The target is the epoxyqueuosine reductase QueH from Eubacteriales: MSKETILVHACCATCAGYVIQKLSEDYEPFIYYYNPNIQPEDEYVKRRNELKSYTAKLNLPFYEDEPDVQNWLAAVKGLESEPERGKRCRICFQQRLKKTAQLALSLKIKRFTTTLTVSPHKNSLEIIRTGEEIAALDQRTAFLSENFKKKDGFRKTMAIALAEGFYRQNYCGCLYSLPESLRKI

The starting design is a 67-residue helical minibinder: MSEIERLYREAIELIRELEEGGFDPDFAEGMRRRAEKMRRAGPPAVEAARSIVADLQAMLKALRRAQ

Modelled complex:
């Protein structure tokens, strides 16, 4: 009996490793890379390539969407100085989860989720609320409200990253999480 | 016909099949732009083009399974 497909938004291989393992117990993950916030381009490409290589190793389907950077810049205009976990991050989650739901609807996939909740540096409850609100707009797809950091999920995430030798990131990827002198697009 | 041109034409046909199945035109247009960029890049983009075709095949398979 084939497992149900679940569309999984992912920001990097490290964030995805445990989430994929956990979801594979009940689902067939379809990995969706959409992260217009990740800058500069070489950081975006490094994270995309590592995730794609990892998903290929696991024989999982993968799709990279076009990172419409200009739309992201417009959406967060005026919020550049916001603190982490503030208004800018909230909009960034909304944009990425909205696109994930739209792709799920287009592919007739009944369930979607995200790896974003696994990070201890992100507001998992706000991410889950955002996913649920987006899914409520169209009942043909549902958000799986899993907080992947719970039940020692972050430790398990880091254990997989170590075993696989994944790239150790030093910022969330968002341009405005860097000091202004280091920012470039 | 070159390998990159063959992969481009395959990608365009897969995108058309996705649209026939109800796939969102905005996603489809983005995929067409990426396929066109890779065709213009020529032989150096062949592996990237193969990866895109595989992604499109996986998407079409997922869409057909849901129907």
């Amino acid at each position: 009996m084939s497992k149900e497909t679940i569309l999984v938004h992912a920001c990097c291989a490290t964030c995805a490793g445990y989430v994929i393992q956990k979801l594979s117990e009940d689902y067939e993950p379809f990995i969706y890379y959409y992260n217009p916030n990740i800058q500069p381009e070489d950081e975006y490409v490094k994270r995309r390539n590592e995730l794609k290589s990892y998903t290929a190793k696991l024989n999982l389907p993968f799709y990279e969407d076009e990172p419409d950077v200009q739309n992201w810049l417009a959406a967060v205009k005026g919020l550049e100085s916001e603190p982490e976990r503030g208004k800018r991050c909230r909009i960034c989650f909304q944009q990425r989860l909205k696109k994930t739901a739209q792709l799920a609807l287009s592919l007739k996939i009944k369930r979607f989720t995200t790896t974003l909740t696994v990070s201890p540096h992100k507001n998992s409850l706000e991410i889950i609320r955002t996913g649920e609100e987006i899914a409520a707009l169209d009942q043909r797809t549902a958000f799986l409200s899993e907080n992947f950091k719970k039940k020692d999920g972050f430790r398990k995430t880091m254990a997989i990253a170590l075993a696989e030798g994944f790239y150790r990131q030093n910022y969330c990827g968002c341009l405005y999480s860097l000091p202004e002198s280091l920012r470039k697009i | 016909m070159s390998e990159i041109e063959r992969l481009y034409r395959e990608a365009i046909e897969l995108i058309r099949e996705l649209e026939e199945g109800g796939f969102d035109p905005d996603f489809a247009e983005g995929m067409r732009r990426r396929a066109e960029k890779m065709r213009r890049a020529g032989p150096p983009a062949v592996e990237a083009a193969r990866s895109i075709v595989a992604d499109l095949q996986a998407m079409l398979k997922a869409l057909r399974r849901a129907q």

The site on QueH combines strand residues Phe30, Phe62 and Tyr63 with a helix bearing Gln102, Leu103, Ser106 and Leu107. Charged target residues, including Glu28, Lys52, Glu66 and Lys108, accompany this largely hydrophobic patch. Every structure and binding effect here is computed, not measured. Each step edits the incumbent, the best design so far.

How does tyrosine in place of Leu63 compare with the starting design? Its predicted affinity falls short. On the binder's third helix, both side chains rest against the target's Leu107 and Lys108. The unchanged partners leave the loss unexplained, though a broad ring may fit less neatly than leucine.

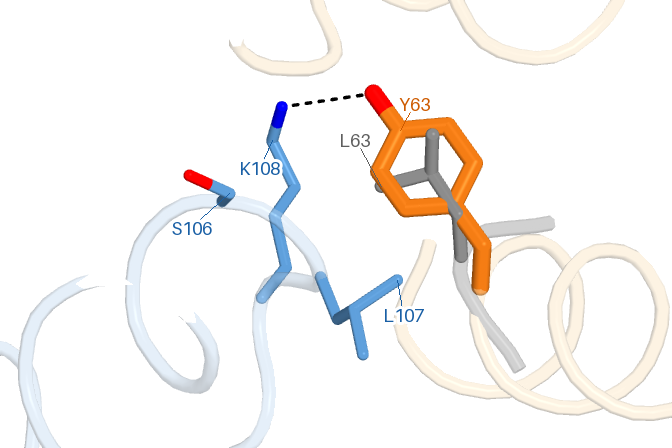
Tyrosine (orange) in place of Leu63 (gray), with target Ser106, Leu107 and Lys108 (blue). These views use one predicted model apiece and draw its polar contacts as dashes; the text follows the consensus of the predictions, so the two can differ.

If only tighter binders are worth keeping, does arginine in place of Lys37 qualify? It does: predicted binding goes up, and this becomes the incumbent. The lysine, on the binder's second helix, has no steady partner, whereas arginine forms a salt bridge with the target's Glu66. Its longer reach probably helps, outweighing a lost contact between binder Asp55 and target Phe62.

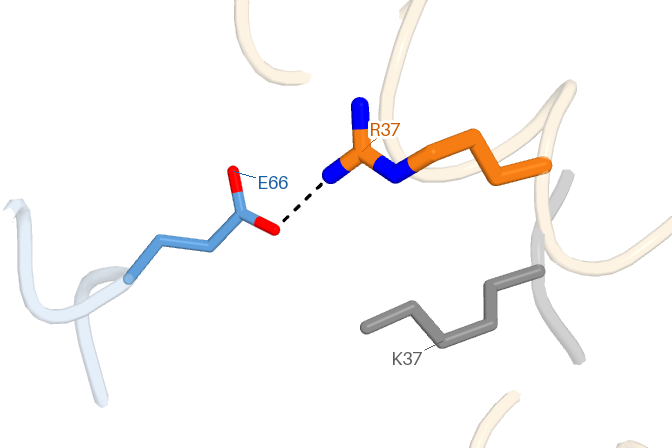
Arginine in place of Lys37, with target Glu66.

Would threonine in place of Asp24 disrupt binding? Yes, severely, in the prediction. This binder loop residue goes from grazing the target's Ser106 to nestling against it, with backbone and side-chain hydrogen bonds. Those added contacts cannot explain the drop; perhaps a branched side chain suits the loop poorly.

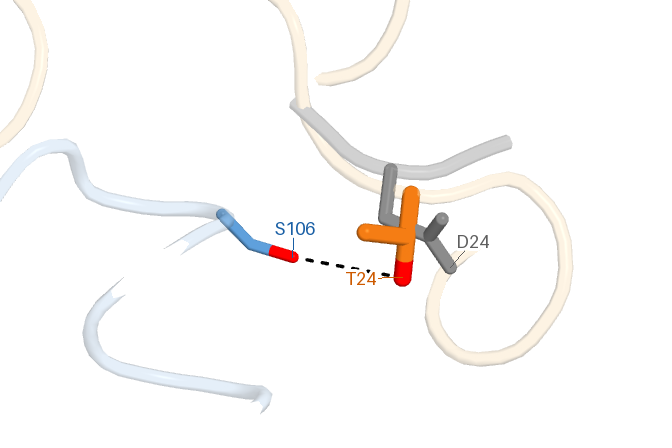
Threonine in place of Asp24, with target Ser106.

With leucine in place of Phe27, does the binder hold on as well as before? Yes, it is predicted to hold far better, and the edit is carried forward. On the binder's second helix, phenylalanine lies against the target's Gln102 and Leu103, while leucine keeps only Gln102. The gain may come from an easier fit for the smaller side chain.

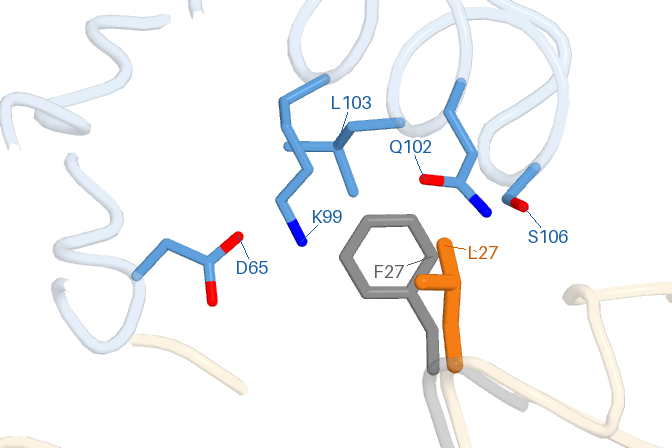
Leucine in place of Phe27, with target Asp65, Lys99, Gln102, Leu103 and Ser106.

Would leucine in place of Asp55 make a stronger or weaker candidate? Far weaker, the prediction suggests. The aspartate, on the binder's third helix, touches the target's Tyr63 and hydrogen-bonds to the backbone of its Glu64. Leucine may be too bulky here, but the variant cannot be placed reliably, so its contacts are unknown.

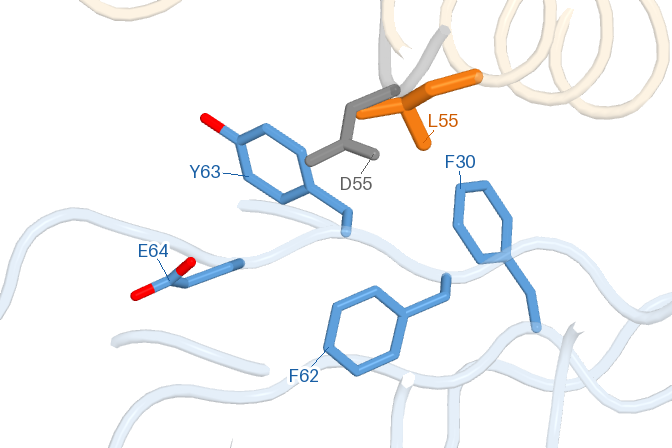
Leucine in place of Asp55, with target Phe30, Phe62, Tyr63 and Glu64.

Which word fits binding with arginine in place of Leu63, stronger or weaker? Weaker, by a wide computed margin. Arginine retains the target's Leu107 and Lys108 and adds a hydrogen bond to its Ser106 backbone. Elsewhere some contacts form, but binder Arg34, Asp55 and Ala58 lose contacts with target Glu66, Glu64 and Pro61, respectively, suggesting an unhelpful shift across the interface.

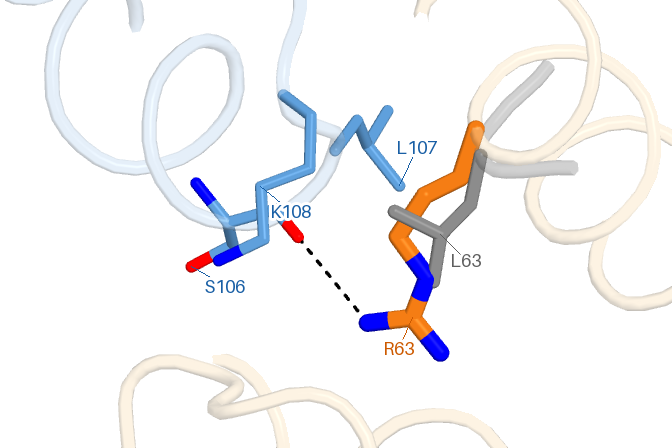
Arginine in place of Leu63, with target Ser106, Leu107 and Lys108.

How does tryptophan in place of Gly21 measure up to the incumbent? It trails in predicted affinity. The glycine, ending the binder's first helix, just brushes the target's Lys108, and tryptophan finds no lasting partner. Binder Asp55 regains target Phe62, but the large ring seems to offer the interface nothing.

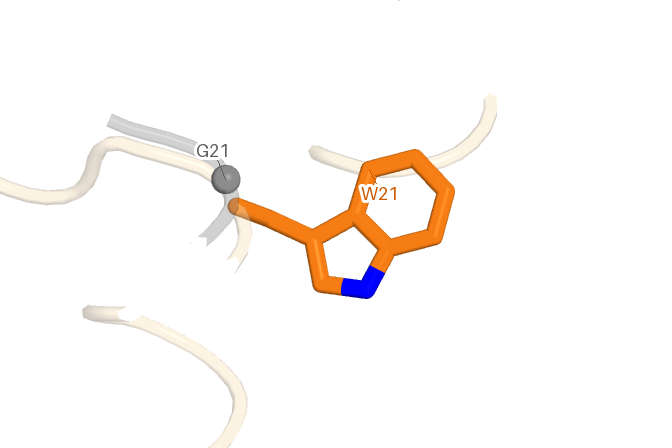
Tryptophan in place of Gly21, with no target residue near enough to draw.

Do phenylalanine in place of Leu18 and tyrosine in place of Met59 together make the cut? They don't; predicted binding plunges. Leu18, on the binder's first helix, only skims the target's Leu107, but Met59, on the third, sits among target Phe30, Tyr63 and Leu107. Larger rings may crowd this patch, though the variant has no dependable bound structure and neither edit can be singled out.

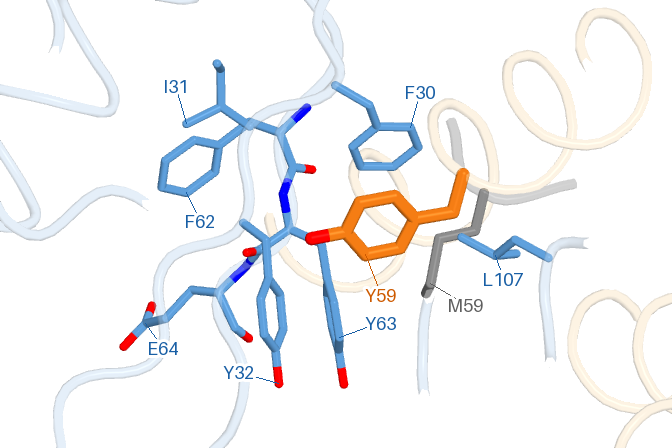
Tyrosine in place of Met59, overlaid on the earlier design's pose, with target residues including Phe30, Tyr63 and Leu107.

Would tryptophan in place of Ala58 disturb binding? Yes, computed binding suffers badly. From the binder's third helix, both residues meet the target's Phe30 and Pro61. Although binder Leu27 and Arg34 gain contacts, Asp55 loses its hold on target Tyr63 and Glu64, so the ring may be wedging the helix away.

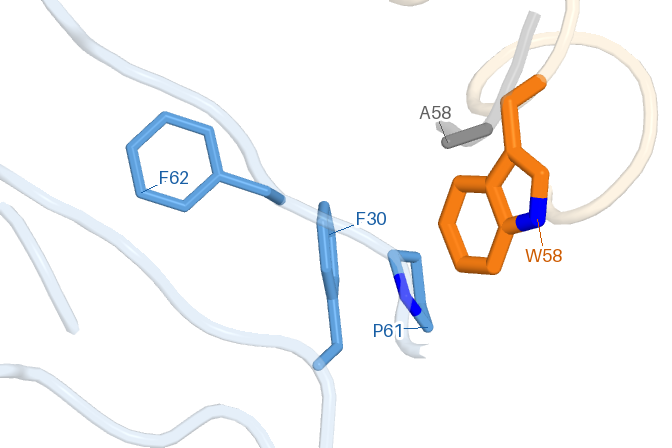
Tryptophan in place of Ala58, with target Phe30, Pro61 and Phe62.

Does the binder keep its grip with isoleucine in place of Gly21? No, it is expected to hold much less well. Again the faint touch on the target's Lys108 disappears, and binder Asp55 picks up target Phe62. Branching right beside the backbone may be awkward at this helix end.

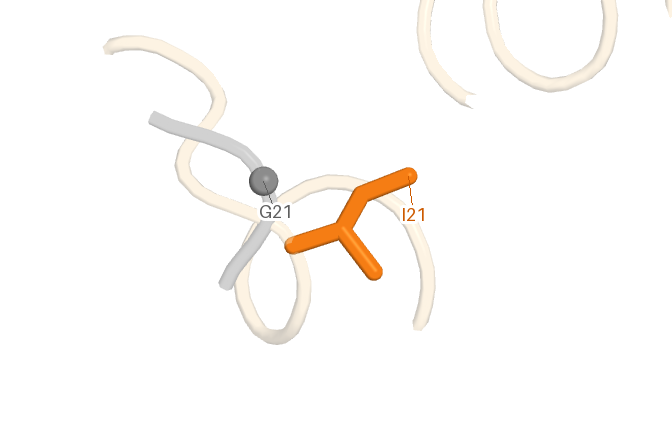
Isoleucine in place of Gly21, with no target residue close enough to show.

Is the candidate stronger or weaker with tryptophan in place of Gly21 and glutamine in place of Asp24? Much weaker, as modelled. Tryptophan, like glycine, merely grazes the target's Lys108. Glutamine keeps the backbone hydrogen bond to target Ser106 and adds a bond to Gln102. Among shifts elsewhere, binder Asp55 loses its bond to target Glu64, but the contacts hardly explain so large a drop.

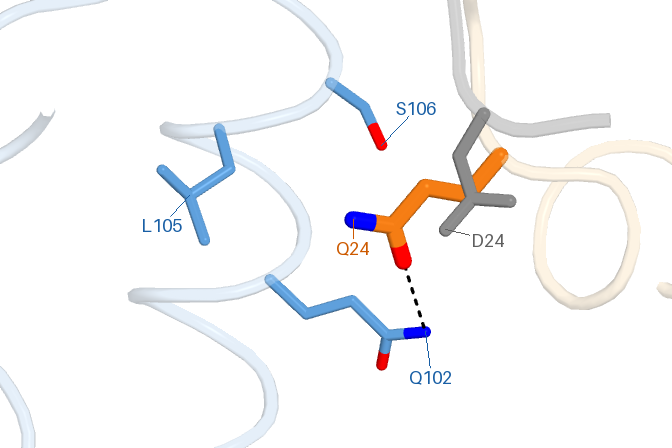
Glutamine in place of Asp24, with target Gln102, Leu105 and Ser106.

Which describes binding with aspartate in place of Gly22 and tryptophan in place of Leu63, tighter or looser? Far looser, by prediction. The binder's loop glycine lightly touches the target's Ser106 and Lys108, near where Leu63 meets Leu107 and Lys108. Both replacements add bulk there, which may be too much, but no reliable pose emerges to show it.

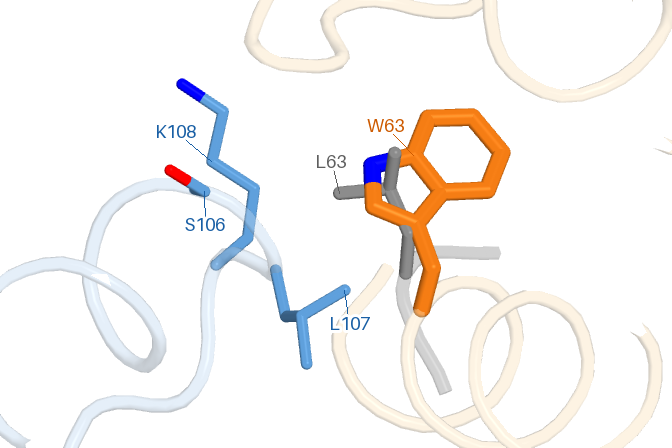
Tryptophan in place of Leu63, with target Ser106, Leu107 and Lys108.

How does glutamine in place of Phe23 compare with the incumbent? It falls far short in computed affinity. The phenylalanine reaches from the binder's loop onto the target's Leu103, Ser106 and Leu107. With glutamine, the binder's placement becomes uncertain, probably because a polar amide covers those leucines poorly.

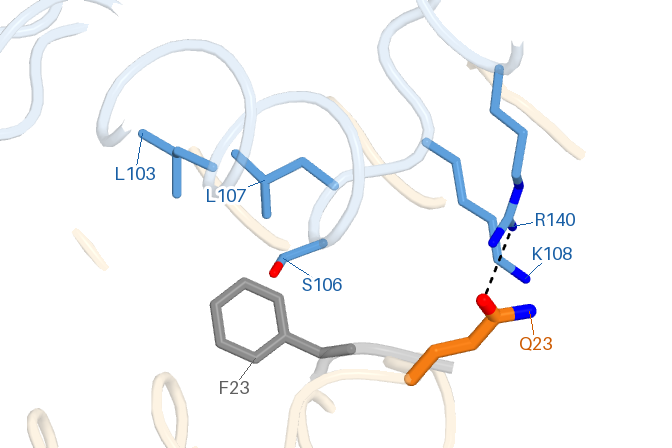
Glutamine in place of Phe23, with target Leu103, Ser106, Leu107, Lys108 and Arg140.

Do serine in place of Arg34 and glutamate in place of Asp55 qualify as an improvement? They don't; predicted binding goes down. On the binder's second helix, arginine bonds to the target's Glu64 backbone and leans on Glu66, while serine only hydrogen-bonds to Glu66. Glutamate keeps aspartate's contacts and adds target Phe62. Losing arginine's reach may be the cost, though neither edit is tested alone.

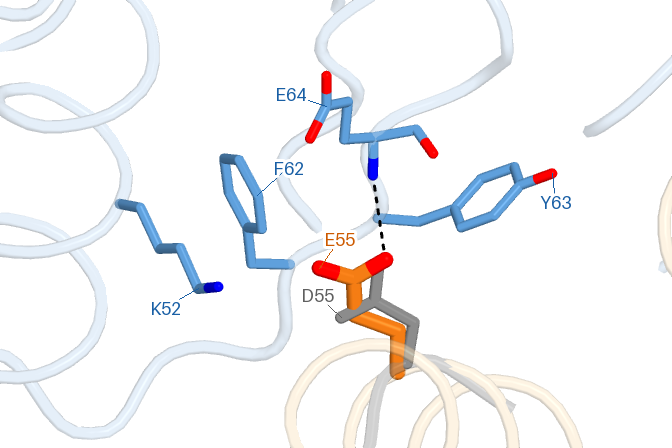
Glutamate in place of Asp55, with target Lys52, Phe62, Tyr63 and Glu64.

Would leucine in place of Gly21 and alanine in place of Asp55 disrupt binding? No, they enhance predicted binding, and both join the incumbent. Residue 21 gains a backbone hydrogen bond to the target's Lys108, while alanine stays against target Tyr63 without the bond to Glu64. Both new residues favor helices, and removing a charge beside an aromatic patch may help, but the credit cannot be divided.

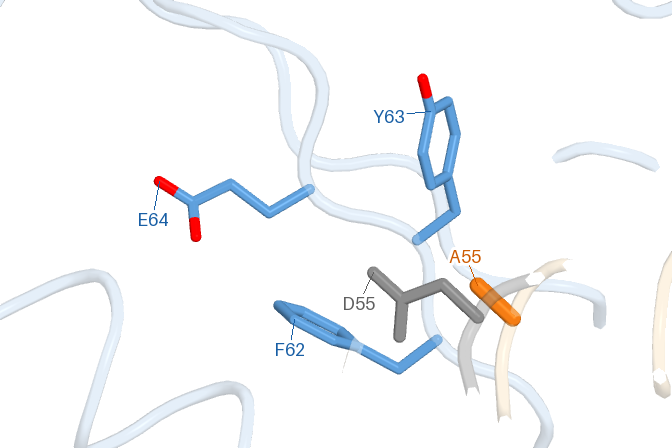
Alanine in place of Asp55, with target Phe62, Tyr63 and Glu64.

With glutamine in place of Phe23 and tryptophan in place of Gln67, does the binder hold on equally well? No, its predicted hold is far poorer. Gln67, the binder's last residue, only brushes the target's Lys108, and the variant's contacts cannot be assigned. Since the Phe23 edit was already damaging alone, it is the likely cause.

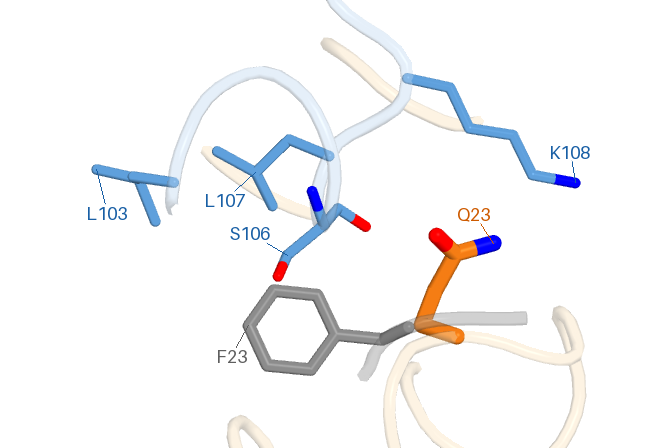
Glutamine in place of Phe23, with target Leu103, Ser106, Leu107 and Lys108.

Would isoleucine in place of Phe23 give a stronger or weaker candidate? Weaker, it seems from the prediction. Isoleucine loses the target's Leu103 and scarcely reaches Ser106 and Leu107. Binder Met59 also leaves target Phe30, although Arg34 gains a salt bridge to target Glu66. Hydrophobicity without the ring's reach appears insufficient.

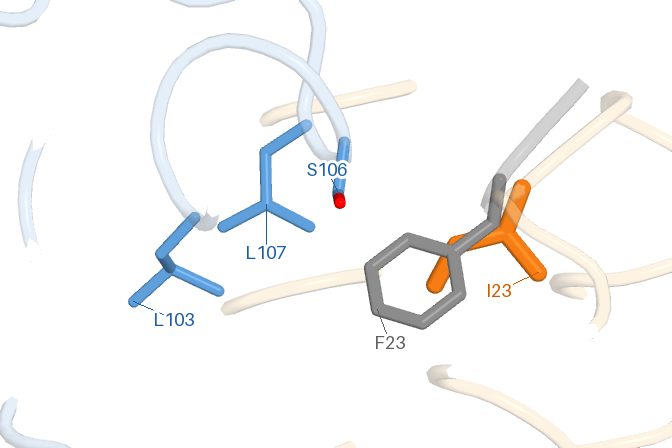
Isoleucine in place of Phe23, with target Leu103, Ser106 and Leu107.

The best design overall carries Leu21, Leu27, Arg37 and Ala55, has a confidently modelled interface, and is predicted to bind far better than the start: MSEIERLYREAIELIRELEELGFDPDLAEGMRRRAERMRRAGPPAVEAARSIVAALQAMLKALRRAQ

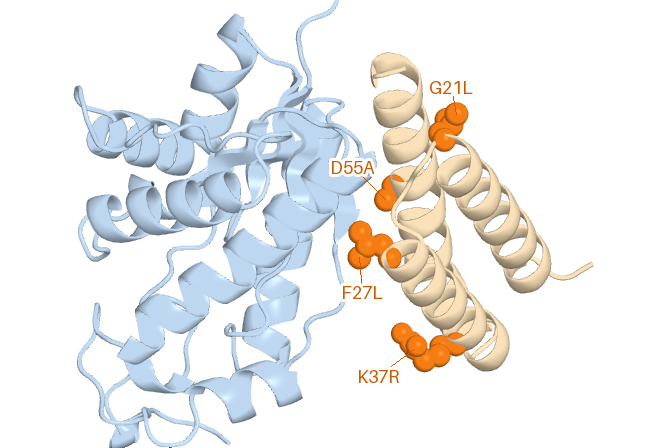
The final complex, with the target pale blue, the binder pale orange and side chains that differ from the start as orange spheres.

Against QueH, the predictions favor a closely fitted hydrophobic face. The target's helix is best served by aromatic Phe23 over its Leu103 and Leu107, with leucines at binder positions 27 and 63. Over the target's Phe30 and Tyr63, the favored binder residues are flexible Met59 and small alanines at 55 and 58. Arginines at binder positions 34 and 37 reach the target's Glu64 and Glu66, while Asp24 and Leu21 make backbone hydrogen bonds to its Ser106 and Lys108.

On the binder, the predictions discourage glutamine or isoleucine at 23, threonine at 24, tryptophan or isoleucine at 21, bulky hydrophobic residues at 55 and 58, and larger replacements for Leu63. Several variants add contacts yet lose predicted affinity, so fit appears to matter more than extra contacts.